# Side-chain changes in a nanobody against a bacterial ubiquitin-like protein

The starting design is a 119-residue nanobody (VHH) directed at a bacterial ubiquitin-like domain-containing protein.

Target sequence: MADKNVTLVLPSGGTRNAEVPDDVPVKELMPELATTLELPTAGPDGRPVSYRMDSKALGRELQEDETLESAGVPEDDRLMLTADITAG

Starting design: QVQLQESGGGLVQPGGSLRLSCAASGFFLRFYEMSWVRQAPGEGREWVSSISDRGDPTYYADSVKGRFTIARDNVKNTLYLLMDSLKSDDTAVYYCARASRKTGEYDSWGQGTQVTVSS

Co-folded model of the target and the binder:
């Protein structure tokens, strides 16, 4: 079991169960998830949109240099994906 | 649940073309090395092509180089094998397979799609 089974909670409120790599830093993982999940990567004005990832089990935002493994994200956790309006 | 589902196989004449698809669910293709492997009747499995987790490089068995192209669409989460200049020797069931990120061994397989090259 190399990766984590999680529930991804999309900004729309929808969910998607998926196996996600647990050894990829959030800063690398999140843009690829956004692309594959078809989340907006550019705002209406053309500026980049980035996303934060919050772990329900850990009760906090995961830091960009953390991996799911290093943060201690448990199997079957819920990961909340939210647009970061202050990112640039 | 990790699942792979191949489609696009069929009967084709020598020299013809086919595009195989492998729809992935339960994981994201972007993060995995993916391969096409084929099995002719009464034979073992033969590796055909691989695409790295970064999308380039791609790799091909000598028997298919220049005729087959592996590609993927990360948005549709689908792997492709574009097959041109098909020969009778290409007749086989074609499987897509996911390589484990930890071991490099295949840890998930599709059901396969039949390709038959016959006049």
């Amino acid at each position: 079991m190399a990766d984590k089974n999680v529930t991804l909670v999309l900004p729309s409120g929808g969910t998607r169960n998926a196996e996600v790599p647990d050894d990829v830093p959030v800063k690398e993982l999140m843009p690829e998830l956004a692309t594959t999940l078809e989340l907006p990567t550019a705002g209406p004005d053309g500026r980049p949109v980035s996303y934060r990832m919050d772990s329900k089990a850990l009760g906090r935002e995961l830091q960009e240099d953390e991996t799911l493994e290093s943060a201690g994200v448990p199997e079957d956790d819920r990961l909340m994906l939210t647009a970061d309006i202050t990112a640039g | 649940q990790v699942q792979l589902q191949e489609s696009g196989g069929g009967l084709v004449q020598p020299g013809g073309s086919l595009r195989l698809s492998c729809a992935a669910s339960g994981f994201f293709l972007r993060f995995y090395e993916m391969s096409w492997v084929r099995q002719a009747p009464g034979e073992g499995r033969e590796w055909v092509s691989s695409i790295s987790d970064r999308g380039d490089p791609t790799y091909y068995a000598d028997s298919v180089k220049g005729r087959f192209t592996i590609a993927r669409d990360n948005v549709k989460n689908t792997l492709y094998l574009l097959m041109d200049s098909l020969k009778s020797d290409d007749t086989a069931v074609y499987y897509c397979a996911r390589a484990s990120r930890k071991t490099g061994e295949y840890d998930s397989w599709g059901q396969g799609t039949q390709v038959t090259v016959s006049s």

Residues are numbered sequentially along each chain, without an antibody numbering scheme. All structures and shifts in binding are computed predictions, and none has been confirmed by measurement.

The binder lays CDR1 across a strand and a helix of the target. Its F28 sits among target L8, A18, V20, L33, T36 and L37, and its F31 lies against target P21, L29 and E32. Binder G26 makes a backbone hydrogen bond with target E19, and binder Y32 hydrogen-bonds to target D3. Binder R30, R98, R101 and K102 form salt bridges with target E32, E19, D23 and D22, respectively. Each trial alters the working design, meaning the best design so far.

## 1. R30K/Y32E/R98K

R30K/Y32E/R98K, when placed in the starting design, shifts predicted binding unfavorably. The arginines pair with target E32 and E19, and the tyrosine bonds to target D3. The variant cannot be placed reliably. Both lysines keep the positive charge, but a glutamate near D3 may be repelled.

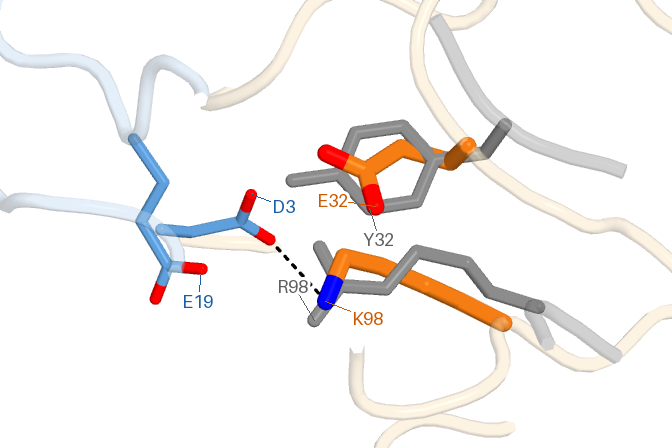
Y32E and R98K near target D3 and E19, with old side chains gray, new ones orange and target residues blue. Here and below, any dashes link polar atoms that lie close in one sampled model; the discussion ignores those that don't recur across predictions.

## 2. F28I/R30L

With F28I/R30L introduced, predicted affinity holds about steady, and the changes are not kept. Binder I28 trades the broad contact of the phenylalanine for target E32 and L33, while L30 still rests on E32 without a salt bridge. A loss at one position could be masking a gain at the other.

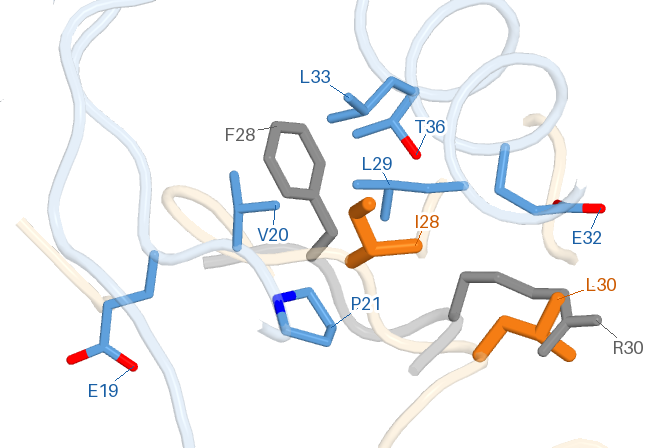
F28I/R30L beside target V20, E32, L33 and T36.

## 3. F27H/R98W/R101G

It would seem that F27H/R98W/R101G leaves predicted affinity far lower. Binder F27 only grazes target E19, but the CDR3 changes remove the charges that pair with target E19 and D23. That loss is a plausible cause, although the model offers no dependable new contacts.

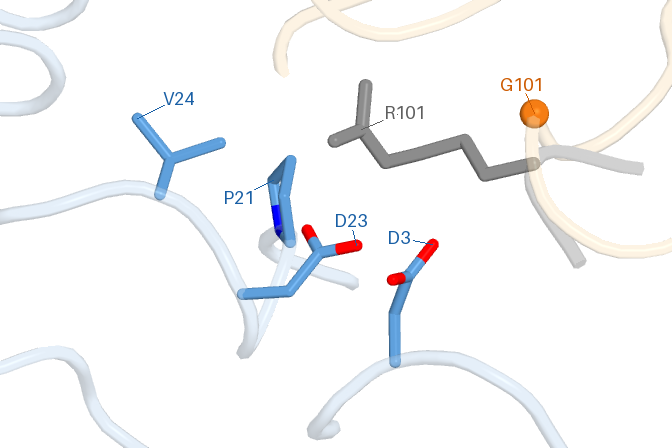
R101G, overlaid on the earlier pose, near target P21 and D23.

## 4. Y32K/R101Y

Following Y32K/R101Y, the target is expected to be bound far worse than by the working design. Lysine replaces the ring lying against target D3, and tyrosine cannot reproduce the salt bridge to target D23. How the variant sits is uncertain, and either change could be responsible.

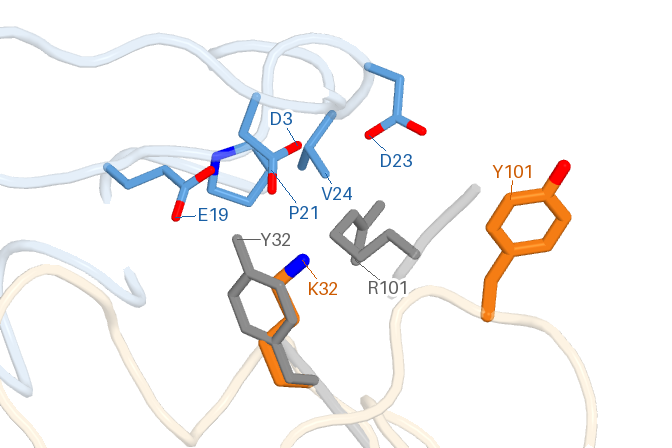
Y32K/R101Y, overlaid on the earlier pose, near target D3, P21 and D23.

## 5. G26E/F31Q/R101T

Set against the working design, G26E/F31Q/R101T is at a large disadvantage in predicted binding. It replaces the flexible glycine bonded to target E19, the ring against target P21 and L29, and the arginine paired with target D23. No convincing bound arrangement emerges, perhaps because several supports are disturbed together.

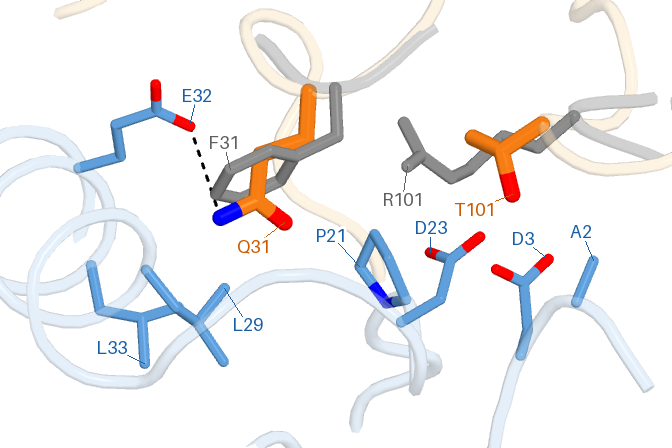
F31Q and R101T among target P21, D23, L29 and E32.

## 6. F31I/R101N/K102V

F31I/R101N/K102V, when placed in the working design, shifts computed binding sharply for the worse. Isoleucine offers target P21 and L29 less surface than phenylalanine, and the CDR3 changes remove the partners of target D23 and D22. Both packing and charge may suffer, but the new contacts remain unresolved.

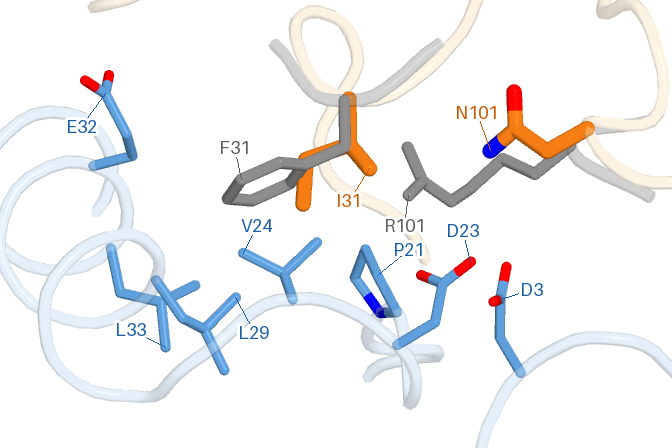
F31I and R101N, overlaid on the earlier pose, near target P21, D23 and L29.

## 7. F27T/R101K

With F27T/R101K introduced, predicted affinity falls steeply. The variant has no reliable placement even though position 101 stays positive. Target P21 and D23 may need the reach and flat guanidinium group of arginine. Alternatively, binder F27 may help shape CDR1 despite hardly meeting the target.

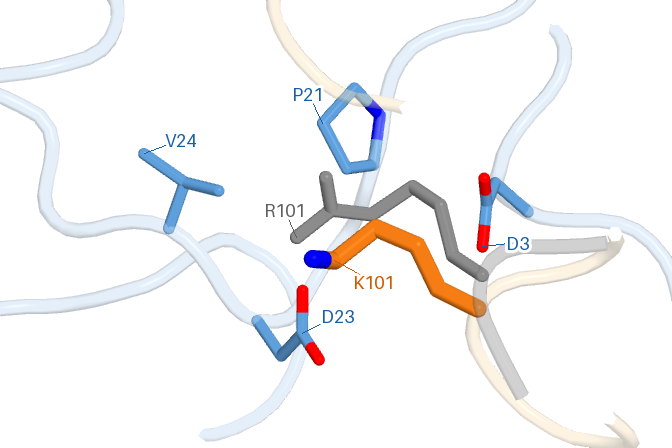
R101K near target P21, D23 and V24.

## 8. K102R

K102R appears to leave predicted affinity about where it was, and is not kept. The lysine contacts target A2 and pairs with target D22, whereas the arginine rests on target M1. The D22 salt bridge therefore seems dispensable.

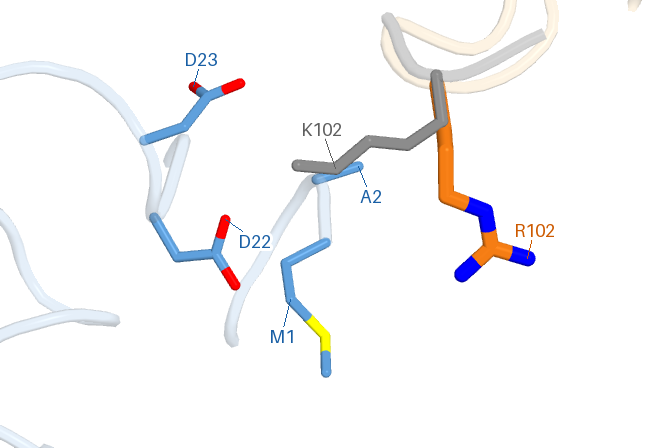
K102R beside target M1, A2 and D22.

## 9. F28N

Following F28N, the target is predicted to be bound worse than by the working design. The phenylalanine fills a largely nonpolar patch between the target's strands and helix. The variant's position is uncertain, but a small, polar amide probably covers that patch poorly.

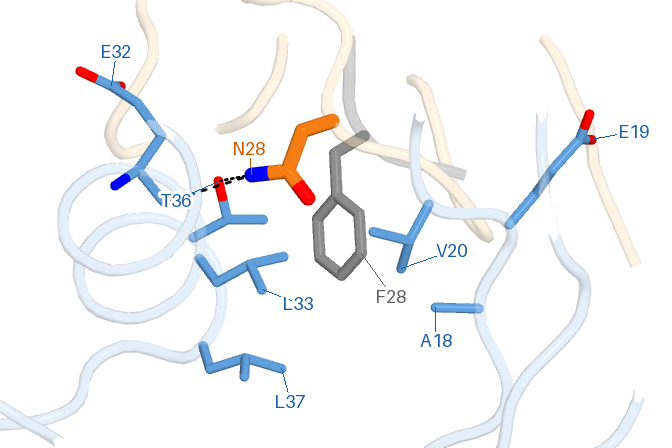
F28N among target A18, V20, L33, T36 and L37.

## 10. R30F

Set against the working design, R30F has a large advantage in predicted binding and is carried forward. The salt bridge to target E32 disappears, but the ring still lies against that residue. In the binder framework, N74 gains a hydrogen bond to target E32 and N77 gains contact with target T36. The ring may seat the binder more snugly on the helix than a flexible arginine does.

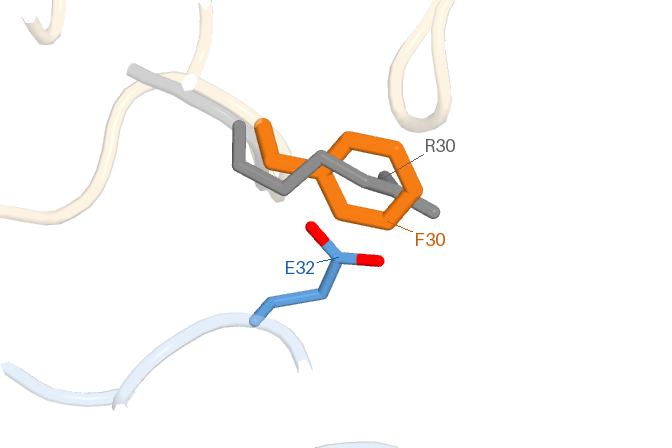
R30F against target E32.

## 11. K102R

K102R, when placed in the new working design, leaves modelled binding essentially unchanged and is not kept. Here lysine and arginine alike only brush target M1 and A2, so the exchange has little to act on.

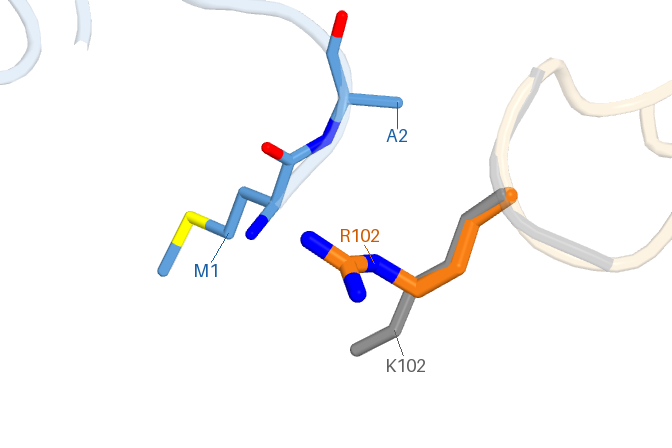
K102R near target M1 and A2.

## 12. Y32L

With Y32L introduced, predicted affinity falls. Leucine loses the hydrogen bond to target D3 and scarcely reaches it, and binder N77 leaves target T36. Binder F28 gains contact with target R16, and F30 with target L29 and L33, but this extra packing apparently fails to compensate.

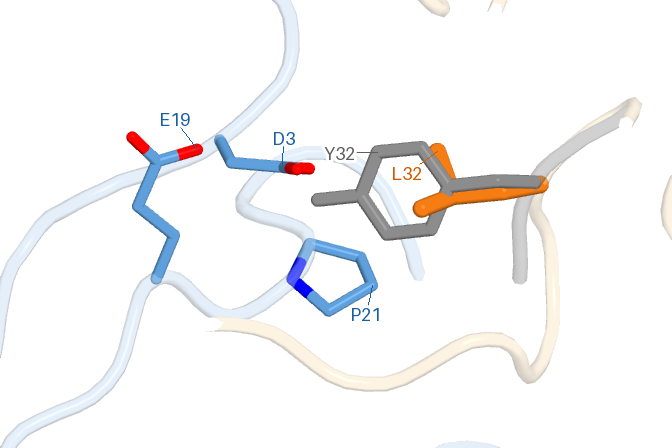
Y32L near target D3, E19 and P21.

## 13. F28K

It would seem that F28K leaves computed affinity far lower. The model cannot settle on a bound arrangement. Lysine removes the ring from among target L8, V20, L33 and L37, where burying a charge is likely to be costly.

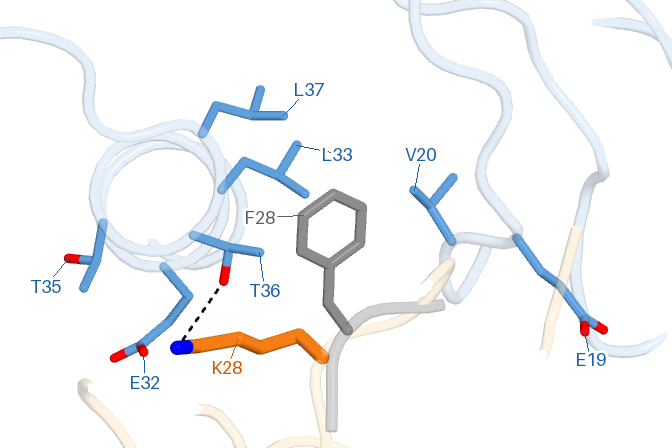
F28K among target V20, L33, T36 and L37.

## 14. R54M/P57I

Following R54M/P57I, the target is expected to be bound better than by the working design, and both CDR2 changes are carried forward. Binder position 54 exchanges a salt bridge with target E28 for nonpolar contact with target V24. Position 57 has no lasting contact before or after. Methionine offers the more visible explanation, but its effect is not isolated.

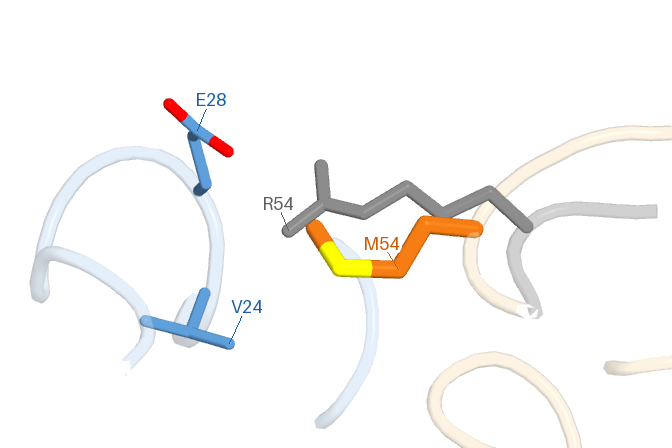
R54M near target V24 and E28.

## 15. K102R

K102R against the updated working design is a tie in predicted binding, so lysine stays. Either side chain remains at the fringe of the interface, skimming target M1 and A2.

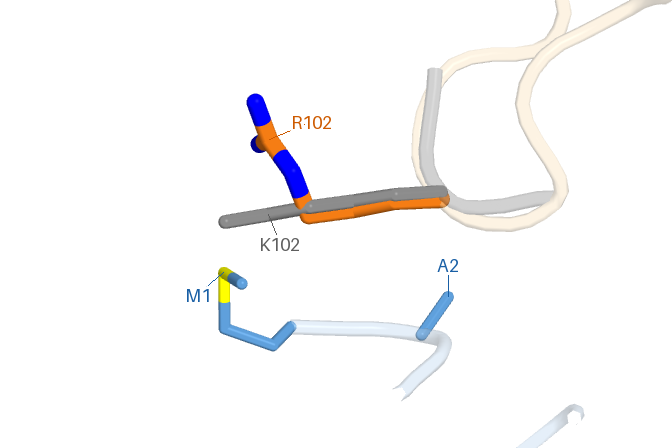
K102R alongside target M1 and A2.

## 16. K102R/Y106L

K102R/Y106L, when placed in the working design, leaves predicted binding about where it was and is not kept. Binder position 102 still only grazes target M1 and A2, and neither tyrosine nor leucine at 106 engages the target consistently.

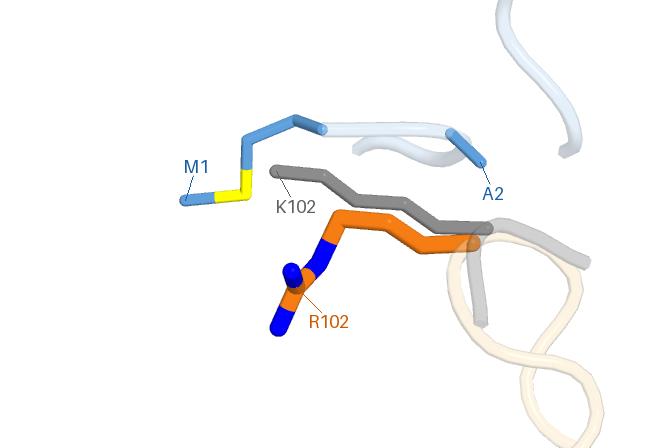
K102R with target M1 and A2.

## 17. F28L

With F28L introduced, predicted affinity drops sharply. Leucine contacts target E32, L33 and T36 on the helix but no longer reaches target L8, A18 or L37. Binder F31 also loses target L33. Hydrophobicity alone seems insufficient, and the ring may be needed to span from helix to strands.

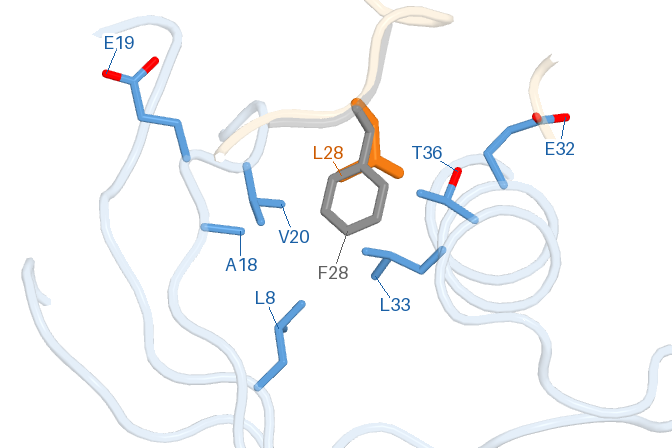
F28L among target L8, A18, E32, L33 and T36.

## 18. G55D/D56G/K102R

G55D/D56G/K102R appears to leave predicted affinity higher, and all three changes are carried forward. The contacts do not explain this: binder positions 55 and 56 make no persistent contact, and 102 still only brushes target M1 and A2. Since K102R alone is neutral, the swap may act by reshaping CDR2.

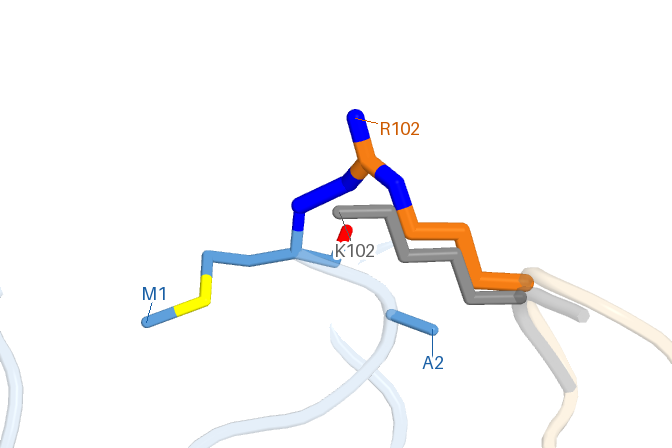
K102R next to target M1 and A2.

## 19. F31Y/Y32N/R102L

Following F31Y/Y32N/R102L, the target is predicted to be bound far worse than by the working design. Tyrosine brings a hydroxyl to a ring surrounded by target P21, V24, L29, E32 and L33, while asparagine may be too short to reach target D3. These seem likelier causes than the peripheral change at 102, but there is no trustworthy pose to distinguish them.

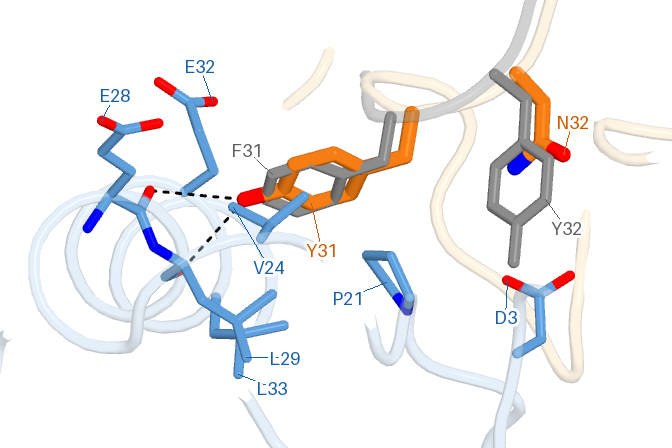
F31Y and Y32N among target D3, P21, V24, L29 and L33.

## The final design and what the target favors

The best design carries R30F/R54M/G55D/D56G/P57I/K102R. It is predicted to bind far better than the starting design, and its interface is modelled with confidence.

Final design: QVQLQESGGGLVQPGGSLRLSCAASGFFLFFYEMSWVRQAPGEGREWVSSISDMDGITYYADSVKGRFTIARDNVKNTLYLLMDSLKSDDTAVYYCARASRRTGEYDSWGQGTQVTVSS

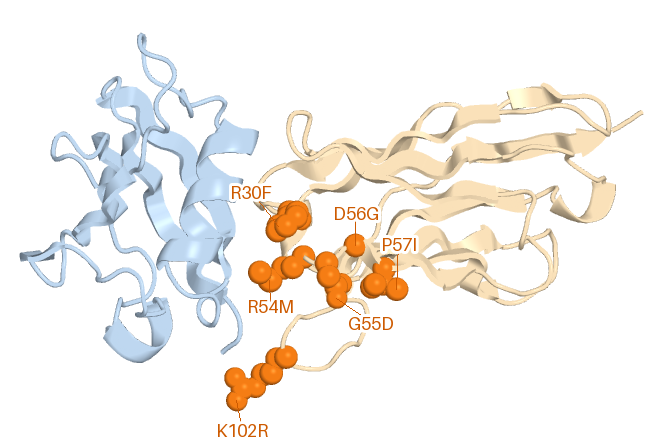
The final complex, with the target pale blue, the binder pale orange and side chains that differ from the start as orange spheres.

The predictions favor an interface built on aromatic residues in CDR1. Binder F28 spans from target L8 and A18 to the helix, F31 covers the patch around target P21 and L29, and Y32 hydrogen-bonds to target D3. At position 30, phenylalanine is strongly favored over arginine even though its neighbor, target E32, is acidic.

Around this core, the favored design retains the backbone bond from binder G26 to target E19, the salt bridges from R98 and R101 to target E19 and D23, and the framework contacts of N74 and N77 with target T36. Every variant lacking binder F31 or R101 fares far worse, though neither is changed alone. In CDR2, a nonpolar M54 against target V24 and the D55/G56 pair are each favored as part of a combined change, while CDR3 positions 102 and 106 appear more tolerant.

The predictions argue against smaller, polar or charged side chains at binder position 28, where isoleucine breaks even but is tested only alongside R30L. They also disfavor giving up the tyrosine at 32, and combinations that remove F31 or the arginines at 98 and 101.